The target is the cupin domain-containing (S)-ureidoglycine aminohydrolase protein from Pseudomonadota, or possibly one domain of it. Its binding site combines strands rich in aromatic residues with a helical stretch of hydrophobic and positively charged side chains.

Target sequence: MKEITVDSNPSEAVLKKLGVAHWPTWEKDVSVFPWAFVTTEIALIVEGECEMTPADGGPSTTFKAGDLVVFPNGYKGTWEVKKPLKKQFKHKDGNLVKCALSRFKILKNRLKSNN

The starting design is a helical minibinder of 85 residues: SEPEERLLRIRRGLTRLQLDEILAQAEEMEAFLKHMLKLTKEAKKKAEKESPELVRALARAIIIITAGIRAMRTVIRLTKEVKAQ

Co-folded model of the target and the binder:
């Protein structure tokens, strides 16, 4: 499984070129939950501190406010939010409509499998 | 409604971890879809002067995205209600 990459000191020029200011925002209170990435996601951590523990037994990755993080497509693990999270994020893998439909299908299947 | 009541019953049987995953996935999807809606509406405005075919395609996408947002809001509300019990 590909590893999460963390840039702890991203340049403002890089952030501006990426257009981070225009990305959607996601917030999450202190919590622990499983997560599977179905696209490559780039995120700037605006607030908080998190740890991702991979399901395959590899090393955990910690990231915090100021970090630019790349979550690779296919990464599956446990997301621990240690301090309230705010991130700006973008999906890199092409077809955003396909990503949305894929996530909706996952939610629908979880509802059916628990019936 | 019957489908909503059944969804609540199913969620009450789920483990805390499963509920937290459902909530996190639905919340991130709602944020994503709201951003897509904004971008799609902006694209539709620009297309109005150039391409009627593109305007119609974007209008259909807006309908689908809006329905997706409503679905995610319902999942979030129901999951939070179950967690609060």
């Amino acid at each position: 499984m590909k590893e999460i990459t963390v840039d702890s000191n991203p340049s403002e020029a890089v952030l501006k070129k990426l257009g981070v200011a225009h990305w959607p925002t996601w917030e999450k209170d202190v919590s622990v939950f499983p997560w599977a990435f179905v696209t490559t996601e780039i995120a700037l951590i605006v607030e908080g501190e998190c740890e991702m523990t991979p399901a395959d037994g590899g090393p955990s990755t910690t990231f915090k406010a100021g970090d630019l993080v790349v979550f690779p497509n296919g990464y599956k693990g446990t997301w621990e939010v240690k301090k309230p999270l705010k991130k700006q994020f973008k999906h890199k893998d092409g077809n955003l409509v396909k990503c949305a439909l894929s996530r909706f299908k996952i939610l629908k299947n979880r509802l059916k499998s628990n019936n | 409604s019957e489908p909503e009541e059944r969804l609540l019953r199913i969620r009450r049987g789920l483990t805390r971890l499963q509920l937290d995953e459902i909530l996190a996935q639905a919340e991130e999807m709602e944020a994503f879809l709201k951003h897509m809606l904004k971008l799609t509406k902006e694209a539709k405005k620009k297309a109005e002067k150039e391409s009627p075919e593109l305007v119609r395609a974007l209008a259909r996408a807006i309908i689908i995205i809006t329905a997706g947002i409503r679905a995610m809001r319902t999942v979030i509300r129901l999951t939070k209600e179950v967690k609060a019990q």

Every structure and binding outcome here comes from computation, with nothing measured. Each design makes its swaps in the baseline, the best binder so far.

## Design 1: L23I and A24R

On the binder's second helix, L23 grazes target K28, and A24 rests against target F33 and W35. What follows from L23I with A24R?

Predicted binding is far weaker, and no reliable pose emerges. Arginine probably crowds the aromatic rings, though the two swaps are not separated.

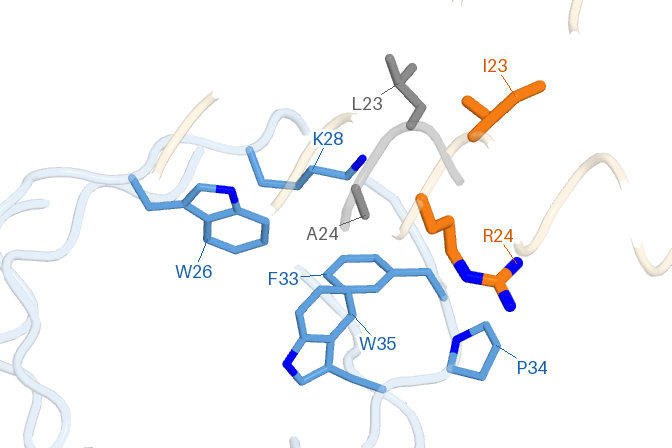
A24R and L23I near target K28, F33 and W35, with old side chains gray, new ones orange and target residues blue. Each close-up shows one of several predicted models, with close polar atoms joined by dashes; a bond that most other predictions lack is treated as absent in the text.

## Design 2: L17W and Q25F

Binder L17 touches target P34, while binder Q25 meets target W35 and hydrogen-bonds to R103. How do the aromatic swaps L17W and Q25F fare?

Predicted affinity falls, and the binder's placement becomes uncertain. Phenylalanine cannot make glutamine's hydrogen bond, but added bulk at either position could also be responsible.

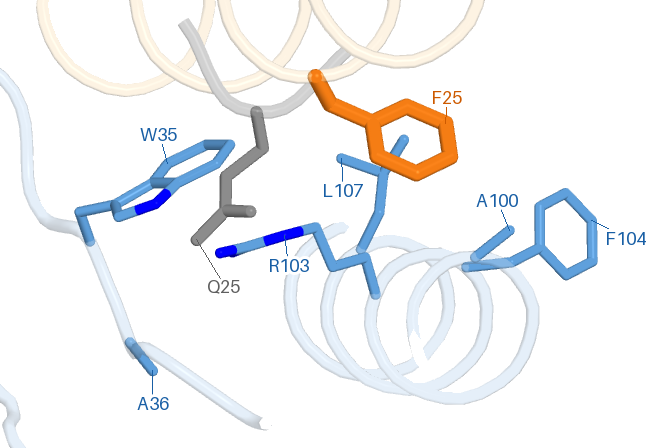
Q25F among target W35, R103, F104 and L107.

## Design 3: L17I

What if L17I alone reshapes the side chain lying against target P34?

Predicted affinity holds about level, so the baseline stays. I17 still touches that proline, suggesting either isomer fits. Elsewhere, contacts form with target V97, F104 and L111, while binder E27 loses its salt bridge to target K28.

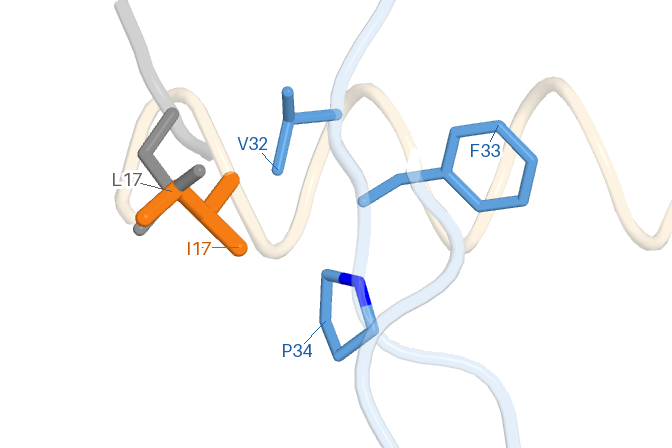
L17I beside target V32, F33 and P34.

## Design 4: A24I

Binder A24 faces target F33 and W35. What does A24I do by offering these rings more hydrophobic surface?

The swap is computed to be unfavorable and leaves no dependable pose. Since isoleucine is uncharged, limited space is a plausible explanation for both this result and the arginine design.

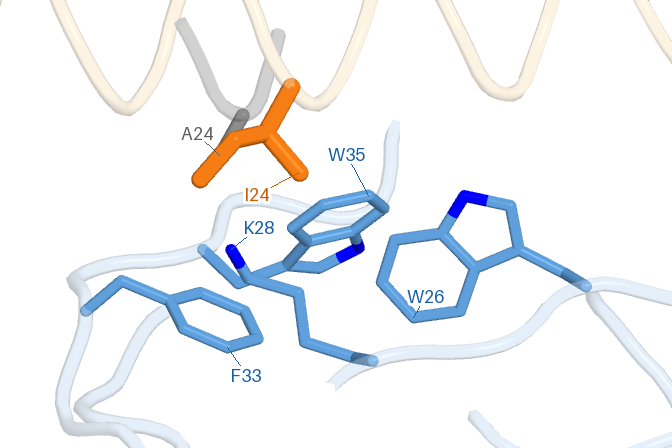
A24I near target W26, F33 and W35.

## Design 5: L7W and E28L

First-helix L7 has no consistent target contact. Binder E28 lies against target W26, W35 and F89, salt-bridged to K87 but near the like charge of E41. Where do L7W and E28L lead?

Predicted binding is about the same, and neither is kept. W7 finds no lasting partner, while L28 meets the same rings plus target R103. Relieved repulsion may offset the lost bridge, or the swaps may mask each other.

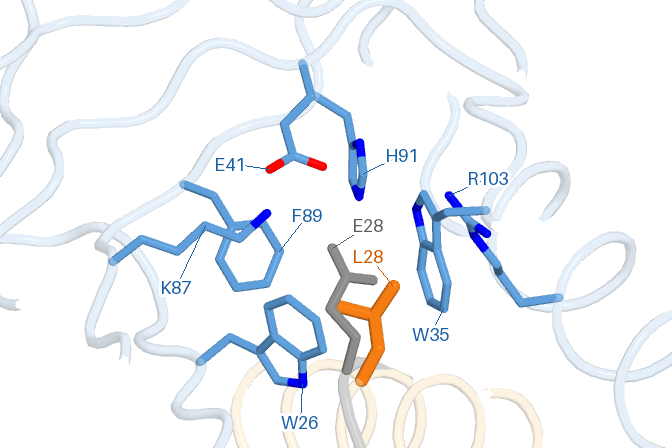
E28L among target W26, W35, E41, K87 and F89.

## Design 6: H35F

Farther along the second helix, H35 touches target P24. Does the less polar ring of H35F matter?

Predicted affinity scarcely moves, and histidine stays. F35 reaches target W23 as well as P24, so an added contact need not bring an advantage.

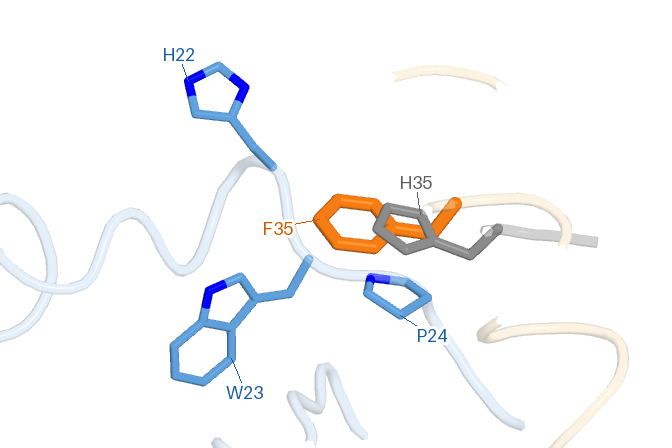
H35F beside target H22, W23 and P24.

## Design 7: L7F

Binder L7 lacks a regular partner on the target. What comes of L7F by itself?

There is little change in predicted binding, so leucine remains. F7 brushes target L111, perhaps too lightly to matter.

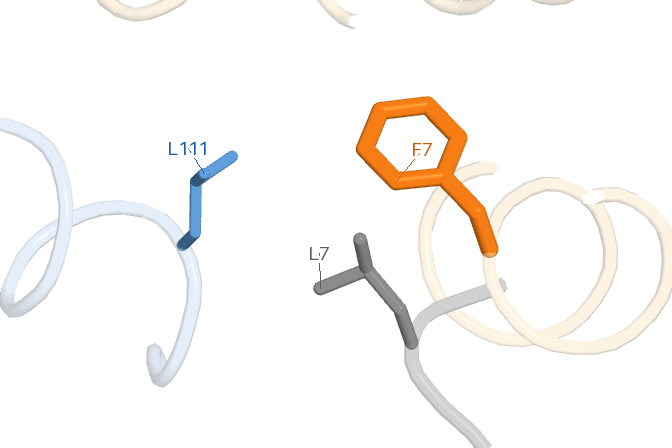
L7F with target L111.

## Design 8: E28M

Binder E28 still holds its charge among target W26, W35 and F89, near K87 and E41. How does the neutral, flexible side chain of E28M compare?

Predicted affinity rises, and this becomes the baseline. M28 keeps the aromatic contacts, while binder I22 and Q25 gain target R110 and I106, respectively. Removing an acid near target E41 probably helps. Leucine removed it too, without a gain alongside L7W, so methionine's adaptable shape may also count.

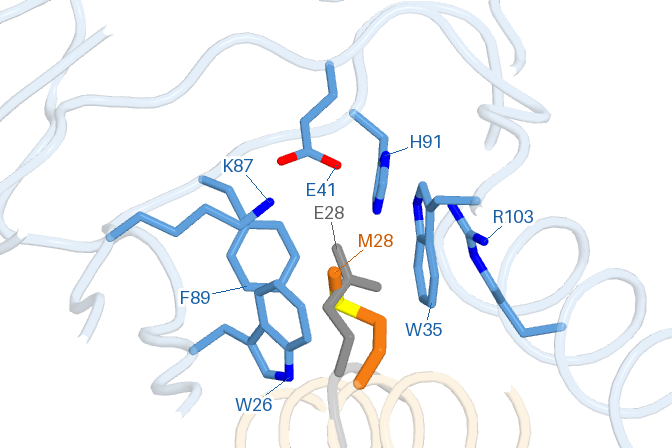
E28M among target W26, W35, E41, K87 and F89.

## Design 9: I22L

Binder I22 now lies against L107, R110 and L111 on the target's helix. What happens when I22L moves its branch point?

Predicted binding is essentially unchanged, and isoleucine stays. L22 retains target L107 but loses the others, so the contacts do not explain the tie.

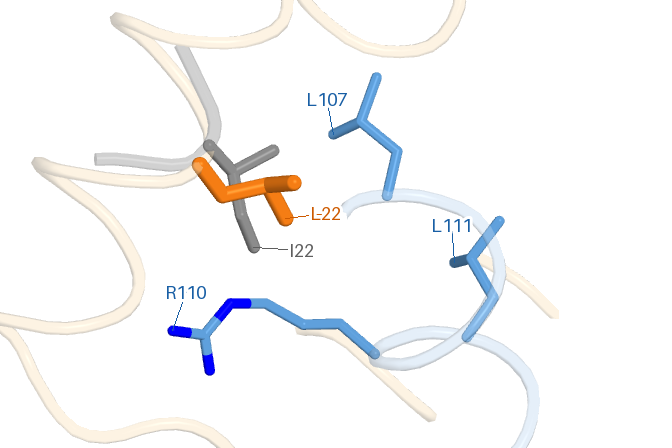
I22L beside target L107, R110 and L111.

## Design 10: L14K

L14, in the loop between the binder's first two helices, skims target R110 and N114. What does adding a charge through L14K do?

Predicted binding is stronger, and K14 joins the baseline. The lysine has no persistent target contact in this model, leaving the cause unclear. The effect may be indirect, as binder D20 now reaches target F33 and binder M28 reaches target R103.

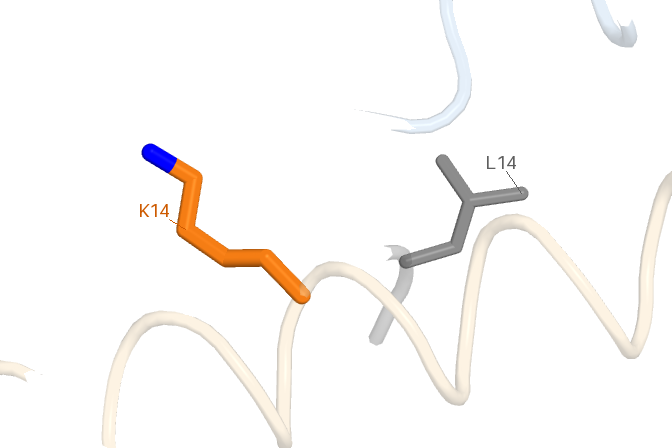
L14K with the old binder laid onto the new pose and no target residue near enough to draw.

## Design 11: E21L

Binder E21 touches target P34 and forms a salt bridge with target R110. How does E21L, trading acid for hydrocarbon, turn out?

Predicted affinity falls sharply, and the binder cannot be placed reliably. Leucine cannot pair with arginine's charge, which suggests the bridge is an anchor.

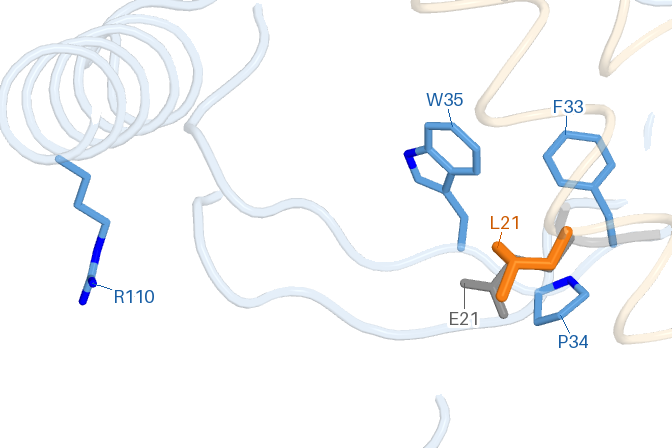
E21L near target P34, W35 and R110.

## Design 12: D20N

Next door, binder D20 leans on target F33. What results when D20N turns its acid into a similarly sized amide?

Predicted affinity increases, and the swap is carried forward. N20 keeps that contact and hydrogen-bonds to the backbone of target V32. An amide can donate a hydrogen bond where a charged aspartate cannot, which likely suits this strand.

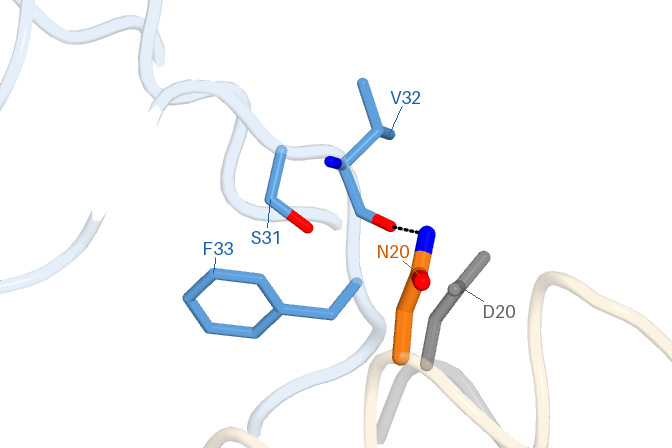
D20N beside target S31, V32 and F33.

## Design 13: I22L

With K14 and N20 in the binder, its I22 touches target R110 and L111. How does I22L behave in this setting?

Predicted affinity is again about even, and the swap is set aside. L22 keeps target L111, while binder Q25 loses target L107. The position seems to tolerate either branching pattern.

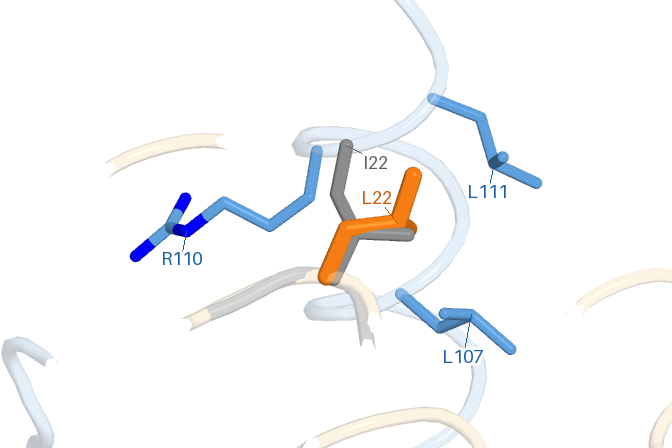
I22L near target L107, R110 and L111.

## Design 14: E21L

Binder E21 still meets target P34 and pairs with R110, now beside the hydrogen bond from binder N20. What does E21L do here?

It is computed to be highly unfavorable. L21 touches target P34 and W35, but the salt bridge disappears, and binder I22 also loses target R110. Hydrophobic contact apparently cannot replace this charge pair.

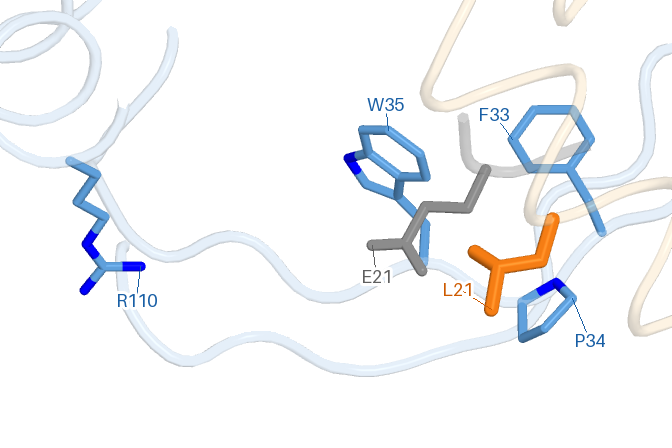
E21L among target F33, P34, W35 and R110.

## Design 15: R11L and M29I

First-helix R11 just reaches target L111, and second-helix M29 sits against target A100, R103 and F104. What do R11L and M29I do together?

Predicted binding is stronger, and both enter the baseline. L11 remains marginal, while I29 exchanges target A100 for L107. Binder L7 gains target L111, and binder Q25 regains its hydrogen bond to target R103. Better helix packing or less positive charge near a basic surface could explain this, but neither swap is isolated.

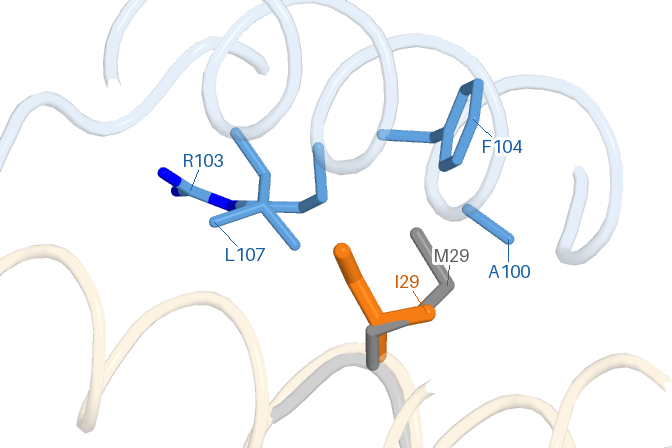
M29I beside target A100, R103, F104 and L107.

## Design 16: E21D and F32L

Binder E21 bridges to target R110, while binder F32 spreads across target F89, H91, L96, C99 and A100. What if E21D and F32L shrink both?

The pair is computed to be favorable and is kept. D21 preserves the salt bridge, L32 retains target F89, C99 and A100, and binder M36 gains target V97. Smaller side chains may let the helix settle better, although their separate contributions are unknown.

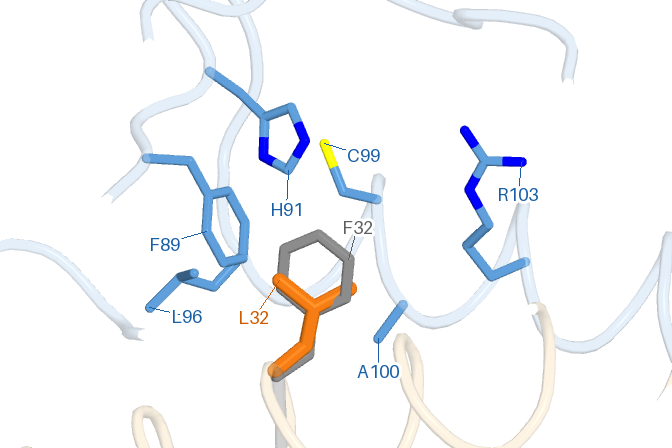
F32L among target F89, H91, L96, C99 and A100.

## Design 17: E27K and L32K

Binder E27 forms a salt bridge with target K28, and binder L32 contacts target F89, C99 and A100. What is the effect of E27K with L32K?

Predicted affinity decreases steeply. K27 touches target W26 but loses the bridge, while K32 hydrogen-bonds to target H91 amid L96, C99 and A100. Reversing one charge, placing another in nonpolar surroundings, or both may be the cost.

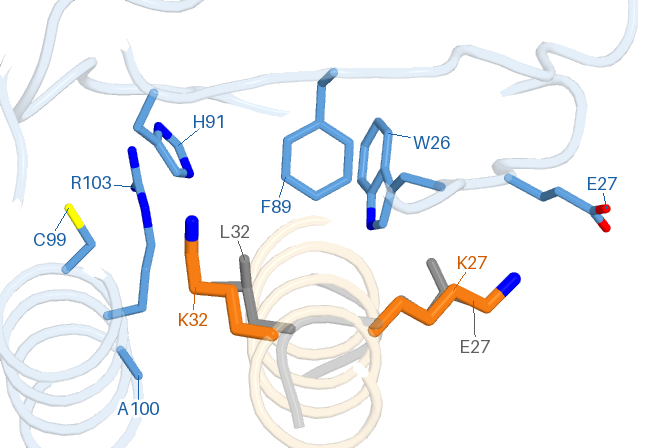
L32K and E27K near target W26, F89, H91, C99 and A100.

## Design 18: L32M

Binder L32 remains against target F89, C99 and A100. What does the longer reach of L32M bring?

Predicted binding stays much the same, so leucine is retained. M32 adds target L96 and R103, while binder M28 loses that arginine, perhaps simply redistributing the packing.

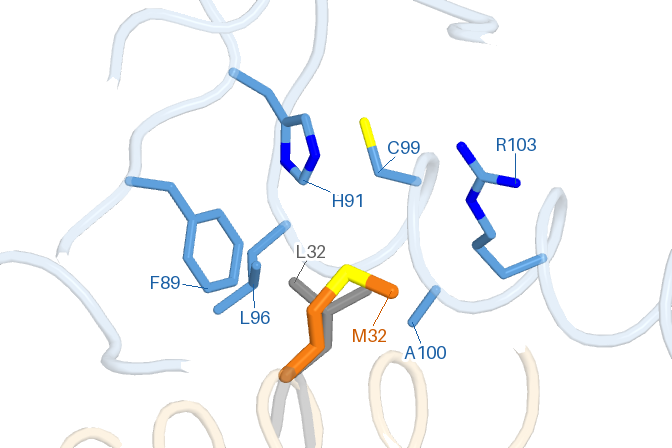
L32M among target F89, L96, C99, A100 and R103.

## What this target wants

The best binder is design 16, carrying R11L, L14K, D20N, E21D, E28M, M29I and F32L: SEPEERLLRILRGKTRLQLNDILAQAEMIEALLKHMLKLTKEAKKKAEKESPELVRALARAIIIITAGIRAMRTVIRLTKEVKAQ

Its predicted binding is far stronger than that of the starting design, and its interface is modelled with confidence.

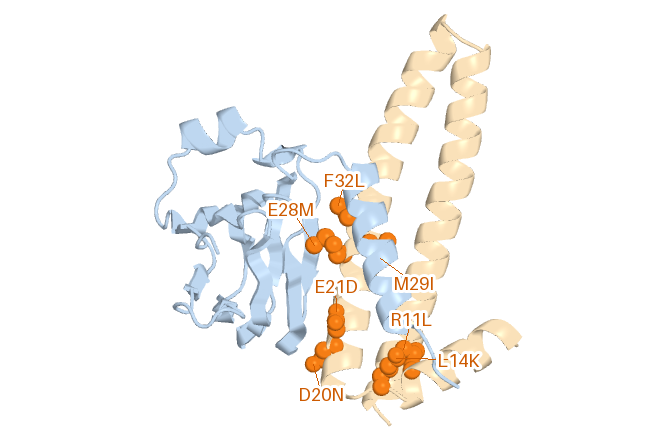
The final complex, with the target pale blue, the binder pale orange and side chains that differ from the start as orange spheres.

The predictions favor an interface carried by the binder's second helix. Facing the target's strands, they prefer an amide at binder position 20 for the backbone of target V32, a small alanine at 24 against target F33 and W35, and methionine at 28 among the aromatic rings.

Toward the target's helix, they favor medium-sized hydrophobic side chains: isoleucine or leucine at binder position 22, isoleucine at 29, and leucine or methionine at 32. The gains at 29 and 32 come from paired swaps. Lysine is preferred at loop position 14, and in the final model it hydrogen-bonds to the backbone of target R110 and K112.

The predictions also favor an acid at binder position 21 for target R110 and, less certainly, keeping binder Q25 and E27 for target R103 and K28. They argue against enlarging position 24, making 21 hydrophobic, combining aromatics at 17 and 25, or combining lysines at 27 and 32.